Biochemist: What is the target, and where does the antibody sit?

Structural biologist: It is a PaaI family thioesterase from a Dehalococcoidales bacterium. The site spans several strands and their neighbouring loops, mixing charged, polar and hydrophobic side chains. Every structure and binding effect here is a computed estimate, not a measurement.

Biochemist: The target sequence is: MPTSKENKEQQISLLTDKIKTEPITSFLQSEILEISEGYSRVSLVMRPEFQNFHGIVFGGIIMSLADQAFGSASNSMAYPSVASNLNVYFIASAKVGDTLTAEGRVIKSGRKAGFTEVTVVNQDNKLVARATGVTIPTKQGE

The starting Fv is: VH: EVQLVESGGGVVQPGRSLRLSCAASGFTFSRNGMHWVRQAPGRGLEWVAVILFSESDKHYVDSVKGRFTISRDNSKNTLYLQMNSLRAEDTAVYFCASPKGGGVNRLQYWGQGTLVTVSS VL: DIQMTQSPSSLSASVGDRVTITCRASQSINSRLNWYQQKPGKAPNLLIFANTILASGVPSRFSGSGSGTEFTLTISSLQPEDFAAYYCLQHSKTPFTFGQGTRLEIK

In silico complex, binder last:
């Protein structure tokens, strides 16, 4: 009989495999670096197709990376969960060739809601964005 | 300035063991995946192994599985390759390599390499 | 494992020539392809990552193109310092695999 800790590790391993194979992960070509209990780390290379007319990376791409980290961390604590909101503050611009890394950390995981923070930095550890969000645990099939 | 310095190479007989080290400086070692890549004399490059951010997350080329163990000591900023049951085909210059920016795919930084010769 | 087939294995060209080197993957690798240059007795040097993005300090005469399973490194006007071996690397799936290399000789 696996322990409660072994069951959680097994659940996180299955979650990681699901996230690595999601169509959005393939589309972005993001790298799922780590998912552990209440924590995630995801990276993404800023490709030329991610830039806007001015040559700056589109904010929506940065939000998408932050959302992957947010969902990964929150679902590691309460699976399945769906996002209620995600608020993103863009602190610095990103450019083509940057490797952005998002780290998600669950602040609180309650029966009715989870709270998660995300920090996005570039390859030089410069802050690019911060996000906060709320998830709602769901029952399968609802 | 990023530096990677390999050591521990030498001449050994088949079936013996060696432990390679790679001393890293100039970047946050614990936030980077670390790789070993080898090159036999006069031959092309062959990726050997990676250790990611969790010390249990390791991947190897098939020819070294069960014989080589990659490891890291984040407190010493050092990457290791324990090579057991060495064979003649393991003869190569061994490079350590590190990505820039916390990913695992952009091997930007390379050491000078250390030569391992496996011969009778 | 993903096999990377690189061609040609060797190439002679003159300063000023346009040179192309091709890598073919045994399955789709998206943009998870890097190009490296290696001069004799030296460690490899990253030229291009994510298929098309020049690494810092790499001259603009180098470019990467292609998609899916077919990838090309182009040197638009060959310079004397470009004499080297060139390798592609796929990092879509472990074990990561290099192409067998292309030796570029300048005449």
């Amino acid at each position: 009989m696996p322990t409660s800790k072994e069951n959680k590790e097994q659940q996180i391993s299955l979650l990681t495999d699901k996230i690595k194979t999601e169509p959005i992960t393939s589309f972005l070509q993001s790298e799922i670096l780590e998912i552990s209990e209440g924590y995630s780390r995801v990276s993404l290379v800023m490709r030329p197709e991610f830039q806007n007319f001015h040559g700056i990376v589109f904010g929506g791409i940065i939000m998408s990376l932050a959302d992957q980290a947010f969902g990964s961390a929150s679902n590691s604590m309460a699976y399945p969960s769906v996002a209620s909101n995600l608020n993103v503050y863009f602190i610095a611009s990103a450019k083509v060739g940057d490797t952005l890394t998002a780290e998600g950390r669950v602040i609180k995981s309650g029966r009715k809601a989870g709270f998660t923070e995300v920090t996005v930095v570039n390859q030089d550890n410069k802050l690019v964005a911060r996000a906060t969000g709320v998830t709602i645990p769901t029952k399968q099939g609802e | 300035e990023v530096q990677l310095v390999e050591s521990g190479g030498g001449v050994v007989q088949p079936g013996r063991s060696l432990r390679l080290s790679c001393a890293a400086s100039g970047f946050t070692f614990s936030r980077n995946g670390m790789h070993w890549v080898r090159q036999a004399p006069g031959r092309g490059l062959e990726w050997v192994a990676v250790i990611l951010f969790s010390e249990s997350d390791k991947h190897y080329v098939d020819s070294v599985k069960g014989r080589f163990t990659i490891s890291r000591d984040n407190s010493k900023n050092t990457l290791y390759l324990q090579m057991n049951s060495l064979r003649a085909e393991d003869t190569a210059v061994y490079f350590c390599a590190s990505p820039k920016g916390g990913g695992v795919n952009r091997l930007q930084y390379w050491g000078q390499g250390t030569l391992v010769t496996v011969s009778s | 494992d993903i096999q990377m087939t690189q061609s040609p294995s060797s190439l002679s060209a003159s300063v000023g020539d346009r040179v192309t080197i091709t890598c073919r993957a045994s399955q789709s690798i998206n943009s998870r392809l890097n190009w490296y240059q290696q001069k004799p007795g030296k460690a490899p040097n990253l030229l291009i990552f994510a298929n098309t993005i020049l690494a810092s300090g790499v001259p603009s005469r180098f470019s990467g193109s292609g998609s899916g399973t077919e990838f090309t490194l182009t040197i638009s006007s060959l310079q004397p310092e470009d004499f080297a071996a060139y390798y592609c690397l796929q990092h879509s799936k472990t074990p990561f695999t290099f192409g067998q290399g292309t030796r570029l000789e300048i005449k």

Numbering runs sequentially along each chain. True or false: heavy G103N is predicted to cost some binding.

Structural biologist: True, predicted binding drops. This CDR-H3 glycine grazes target E31 and S43. With asparagine the antibody cannot be placed reliably, perhaps because there is little room for a side chain.

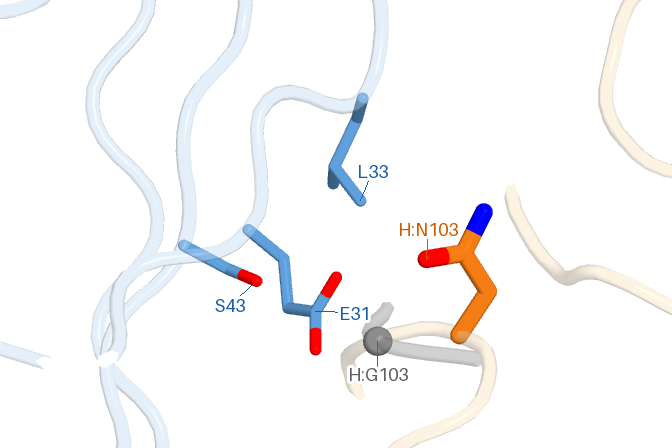
Heavy G103N near target E31, L33 and S43, with the old side chain gray, the new one orange and target residues blue. Each close-up shows one of several predicted models, with close polar atoms joined by dashes; the text follows the consensus of the predictions, so the two can differ.

Biochemist: What is the expected outcome of light S31L?

Structural biologist: Likely impaired relative to the baseline, still the starting design. This CDR-L1 serine makes a backbone hydrogen bond to target Q29. Leucine leaves the docking uncertain, and its bulk may disturb that close approach.

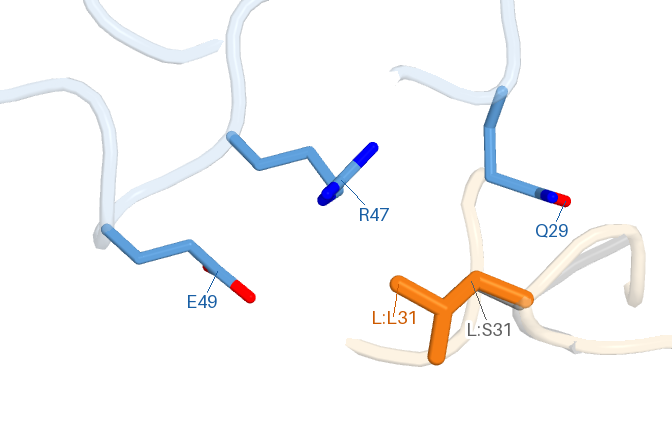
Light S31L near target Q29, R47 and E49.

Biochemist: Does light R32K lose predicted affinity?

Structural biologist: No, it gains predicted affinity and becomes the baseline. In CDR-L1, both arginine and lysine lie against target Q29 and hydrogen-bond to the backbone of target S30, so the contacts don't explain the gain.

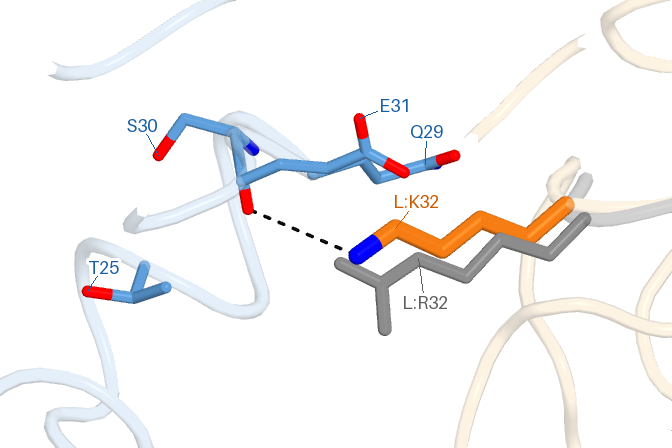
Light R32K near target Q29, S30 and E31.

Biochemist: True or false: light I53Y would weaken modelled binding.

Structural biologist: True, and by a lot. The CDR-L2 isoleucine rests against target P48 and G97, a surface suited to a compact hydrophobic group. Tyrosine yields no dependable arrangement, possibly because its ring fits poorly.

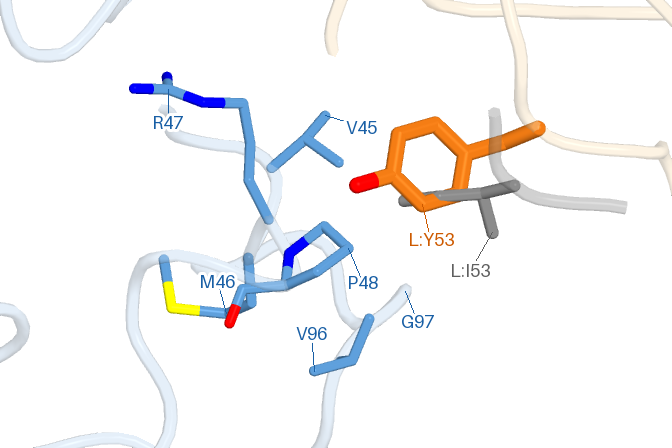
Light I53Y near target P48, V96 and G97.

Biochemist: How should heavy D57E compare with the baseline?

Structural biologist: Likely comparable, so the baseline stays. The CDR-H2 aspartate only skims target L33, and the longer glutamate only skims target K20, suggesting a peripheral position.

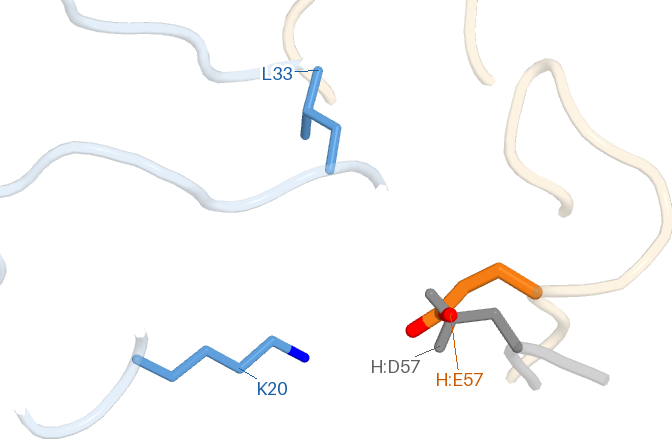
Heavy D57E near target K20 and L33.

Biochemist: Does heavy D57I lose affinity in the prediction?

Structural biologist: No, predicted affinity is preserved, though the design isn't adopted. Isoleucine trades the faint touch on target L33 for packing against target E34, while light I53 loses its packing with target P48. The charge here seems dispensable.

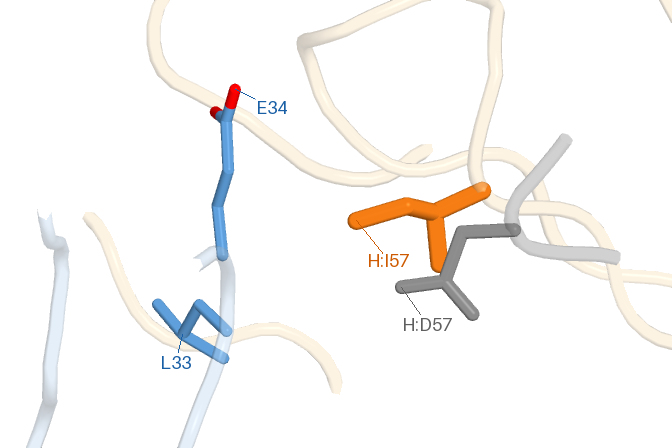
Heavy D57I near target L33 and E34.

Biochemist: True or false: light K32Y is expected to sacrifice binding.

Structural biologist: True, the expected loss is large. Lysine meets target Q29 and the backbone of target S30, whereas tyrosine leaves the complex poorly defined. A flexible, positive side chain probably suits this polar spot beside target E31 better than a rigid ring.

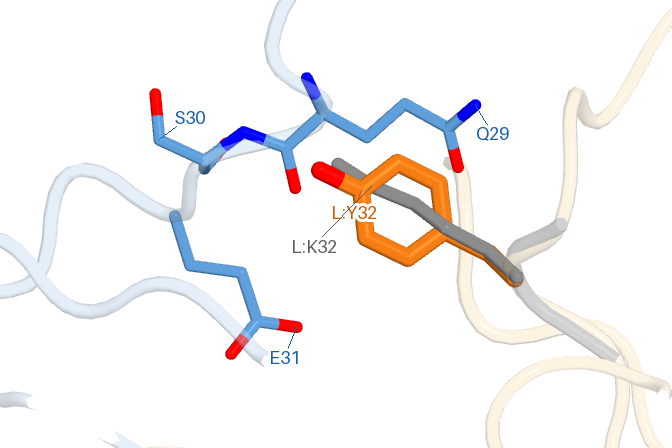
Light K32Y, laid onto the earlier design's pose, near target Q29, S30 and E31.

Biochemist: What is the forecast for light S31N?

Structural biologist: Likely much weaker binding than the baseline. Serine's backbone bond to target Q29 gives way to an unreliable placement. Since polar asparagine and nonpolar leucine both hurt, I infer that small size matters here.

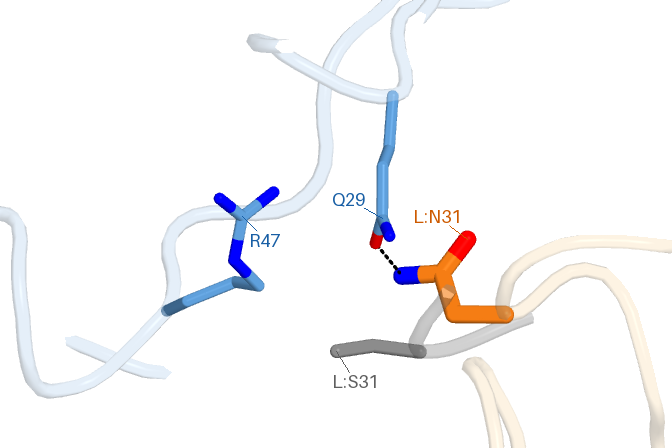
Light S31N near target Q29 and R47.

Biochemist: Is heavy K100T predicted to lose affinity?

Structural biologist: Yes, a great deal. In the baseline this CDR-H3 lysine merely brushes target Q123, yet with threonine no trustworthy complex emerges. So slight a contact doesn't account for the loss.

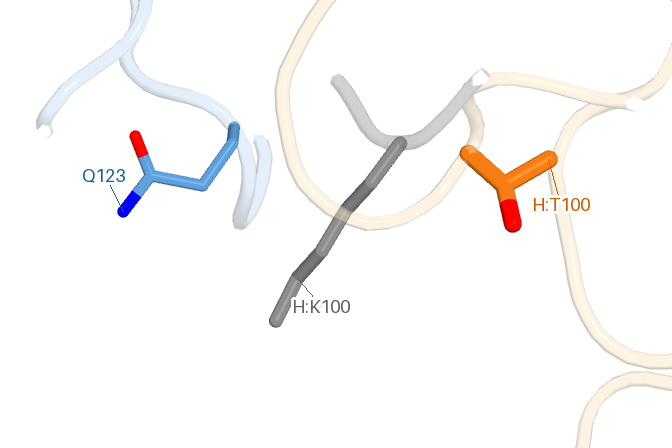
Heavy K100T near target Q123.

Biochemist: True or false: heavy N105G would reduce computed binding.

Structural biologist: False; computed binding improves, and this becomes the baseline. The CDR-H3 asparagine sits loosely by target E31, V45 and T99, and glycine keeps just a faint contact with E31. Heavy V104 now presses against target E31, and heavy R31 gains a backbone hydrogen bond with target R41, although heavy R106 loses its bond to the backbone of target G97. Removing a loosely engaged side chain may let the loop resettle.

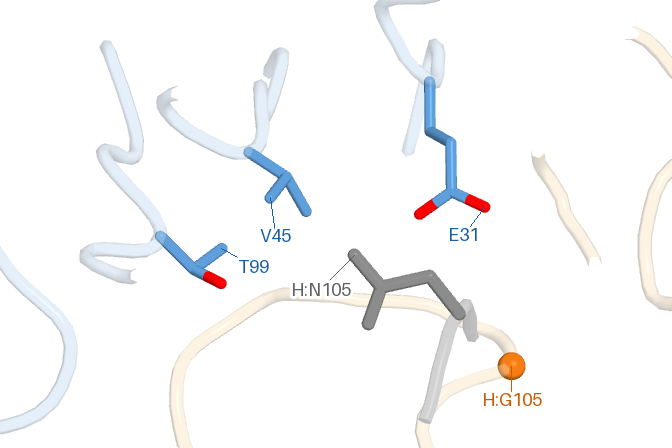
Heavy N105G near target E31, V45 and T99.

Biochemist: What is the expected binding outcome of heavy G102L?

Structural biologist: Likely impaired. This CDR-H3 glycine skims target L33 and S43. Leucine leans on target T101 and heavy K100 closes on target Q123, but heavy V104 loses its packing with target E31. The added bulk may shift the loop unfavourably.

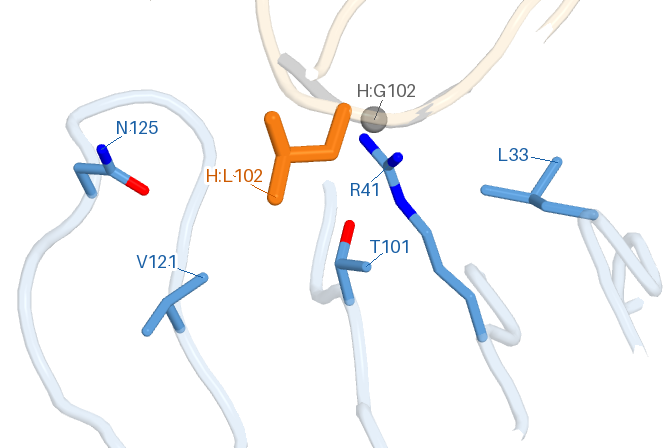
Heavy G102L near target L33, R41 and T101.

Biochemist: Does heavy G101T give up modelled affinity?

Structural biologist: Yes, modelled affinity falls. The glycine, also in CDR-H3, lies lightly against target T99, T101 and Q123. Threonine makes firmer contact with Q123, and heavy G102 gains a backbone hydrogen bond to target S43, so the contacts offer no clear reason for the decline.

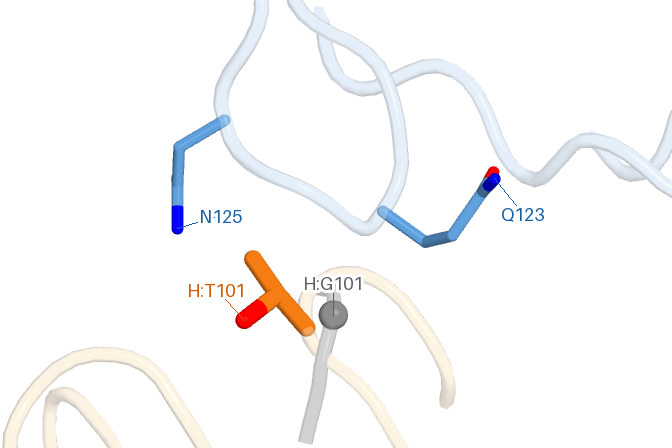
Heavy G101T near target Q123 and N125.

Biochemist: True or false: heavy G101A would cost predicted binding.

Structural biologist: True, binding is predicted to weaken. Alanine keeps glycine's faint contacts with target T99 and Q123, but not with target T101. Since even a methyl group hurts, the loop may need glycine's backbone freedom.

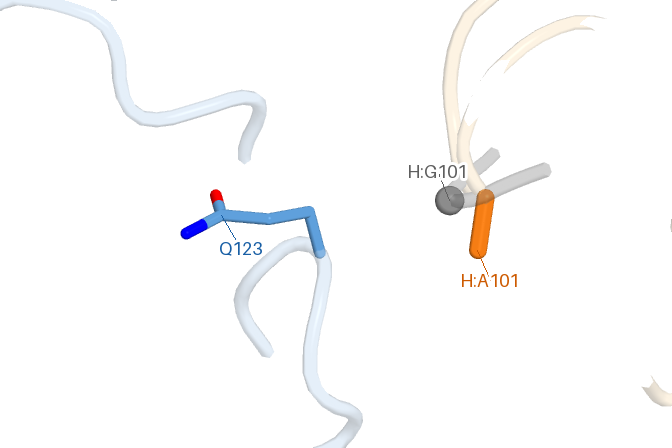
Heavy G101A near target Q123.

Biochemist: How is heavy G103R expected to fare?

Structural biologist: Far worse than the baseline. Glycine grazes target E31, S43 and T99, while arginine leaves the antibody's position in doubt despite the nearby negative charge. As with asparagine, crowding or restricted backbone geometry is a plausible cause.

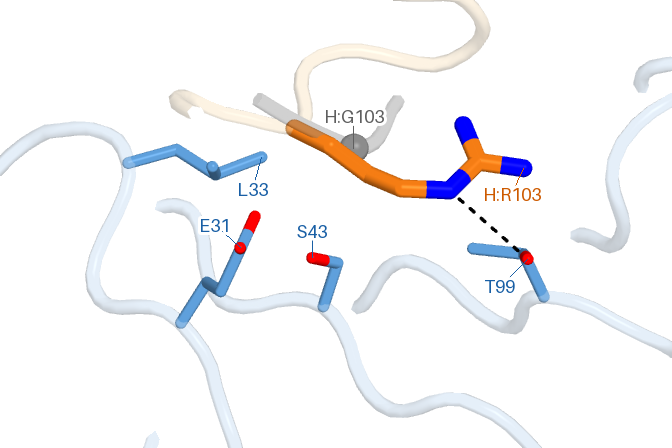
Heavy G103R near target E31, S43 and T99.

Biochemist: Does light I53Q lose computed affinity?

Structural biologist: Yes, computed affinity drops sharply. Isoleucine covers target P48 and G97, and glutamine gives no convincing docking. Together with tyrosine, this suggests the patch needs a compact, nonpolar partner.

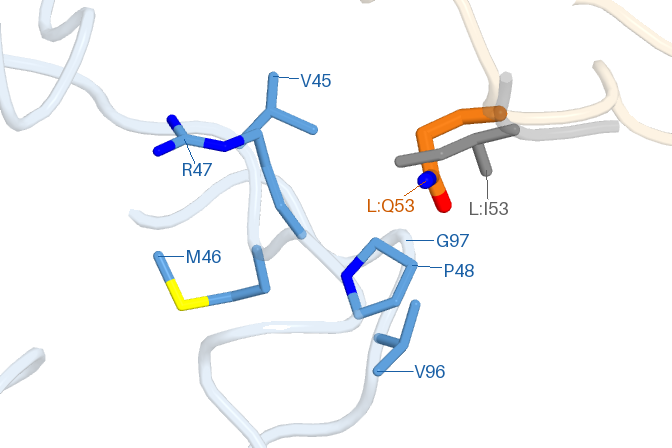
Light I53Q near target P48, V96 and G97.

Biochemist: True or false: heavy G105D is predicted to cost binding.

Structural biologist: False; it gains predicted binding and becomes the baseline. Where glycine scarcely reaches target E31, aspartate nestles against target V45 and T99 and hydrogen-bonds to T99. Heavy R106 regains its bond to the backbone of target G97, heavy K100 settles against target Q123, and light K32 forms a salt bridge with target E31. The carboxylate, a good hydrogen-bond acceptor, may anchor the loop as the similarly sized asparagine does not.

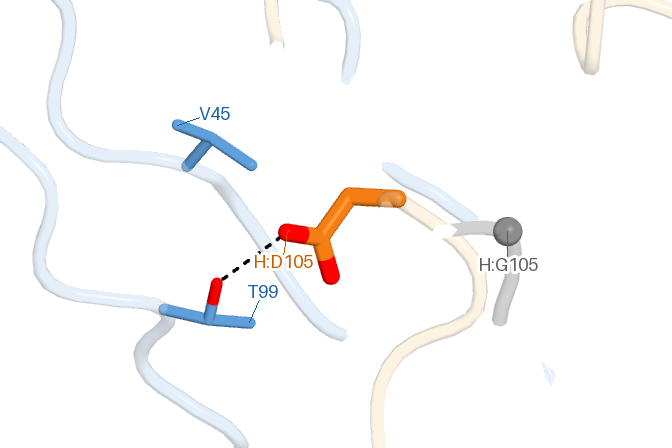
Heavy G105D near target V45 and T99, with the old binder laid onto the new pose.

Biochemist: Which design is best overall?

Structural biologist: That one, carrying light R32K and heavy N105D, reached by way of glycine. It is predicted to bind far better than the start, with moderate confidence in the interface.

Its sequence is: VH: EVQLVESGGGVVQPGRSLRLSCAASGFTFSRNGMHWVRQAPGRGLEWVAVILFSESDKHYVDSVKGRFTISRDNSKNTLYLQMNSLRAEDTAVYFCASPKGGGVDRLQYWGQGTLVTVSS VL: DIQMTQSPSSLSASVGDRVTITCRASQSINSKLNWYQQKPGKAPNLLIFANTILASGVPSRFSGSGSGTEFTLTISSLQPEDFAAYYCLQHSKTPFTFGQGTRLEIK

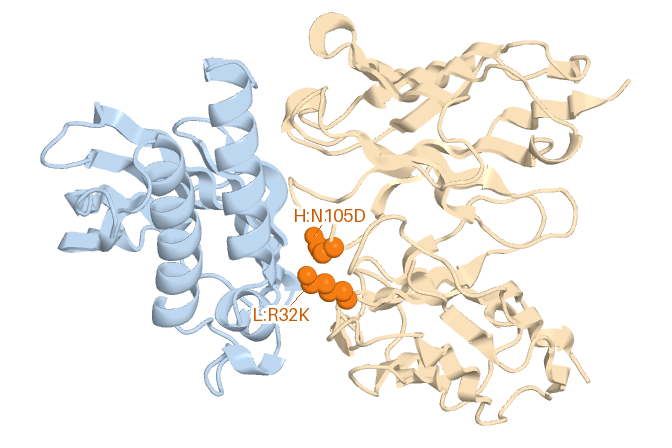
The final complex, with the target pale blue, the binder pale orange and side chains that differ from the start as orange spheres.

Biochemist: What does this target want from a binder?

Structural biologist: The predictions favor a short acidic side chain at heavy 105 facing target T99, with heavy R106 bonding to target T99 and the backbone of G97. They favor glycines at heavy 101 to 103 and lysine at heavy 100. Heavy V104 and F53 supply packing against target L33 and R41, respectively, and heavy R31 pairs with target E103, though those three positions are untested.

In the light chain, they favor a small serine at 31 beside target Q29, lysine at 32 to meet target E31, and compact, hydrophobic isoleucine at 53 over target P48, V96 and G97. Heavy 57 tolerates both substitutions tried. They argue against adding side chains to the glycine run, shortening heavy K100 to threonine, enlarging light S31, placing tyrosine at light 32 or 53, or making light 53 polar.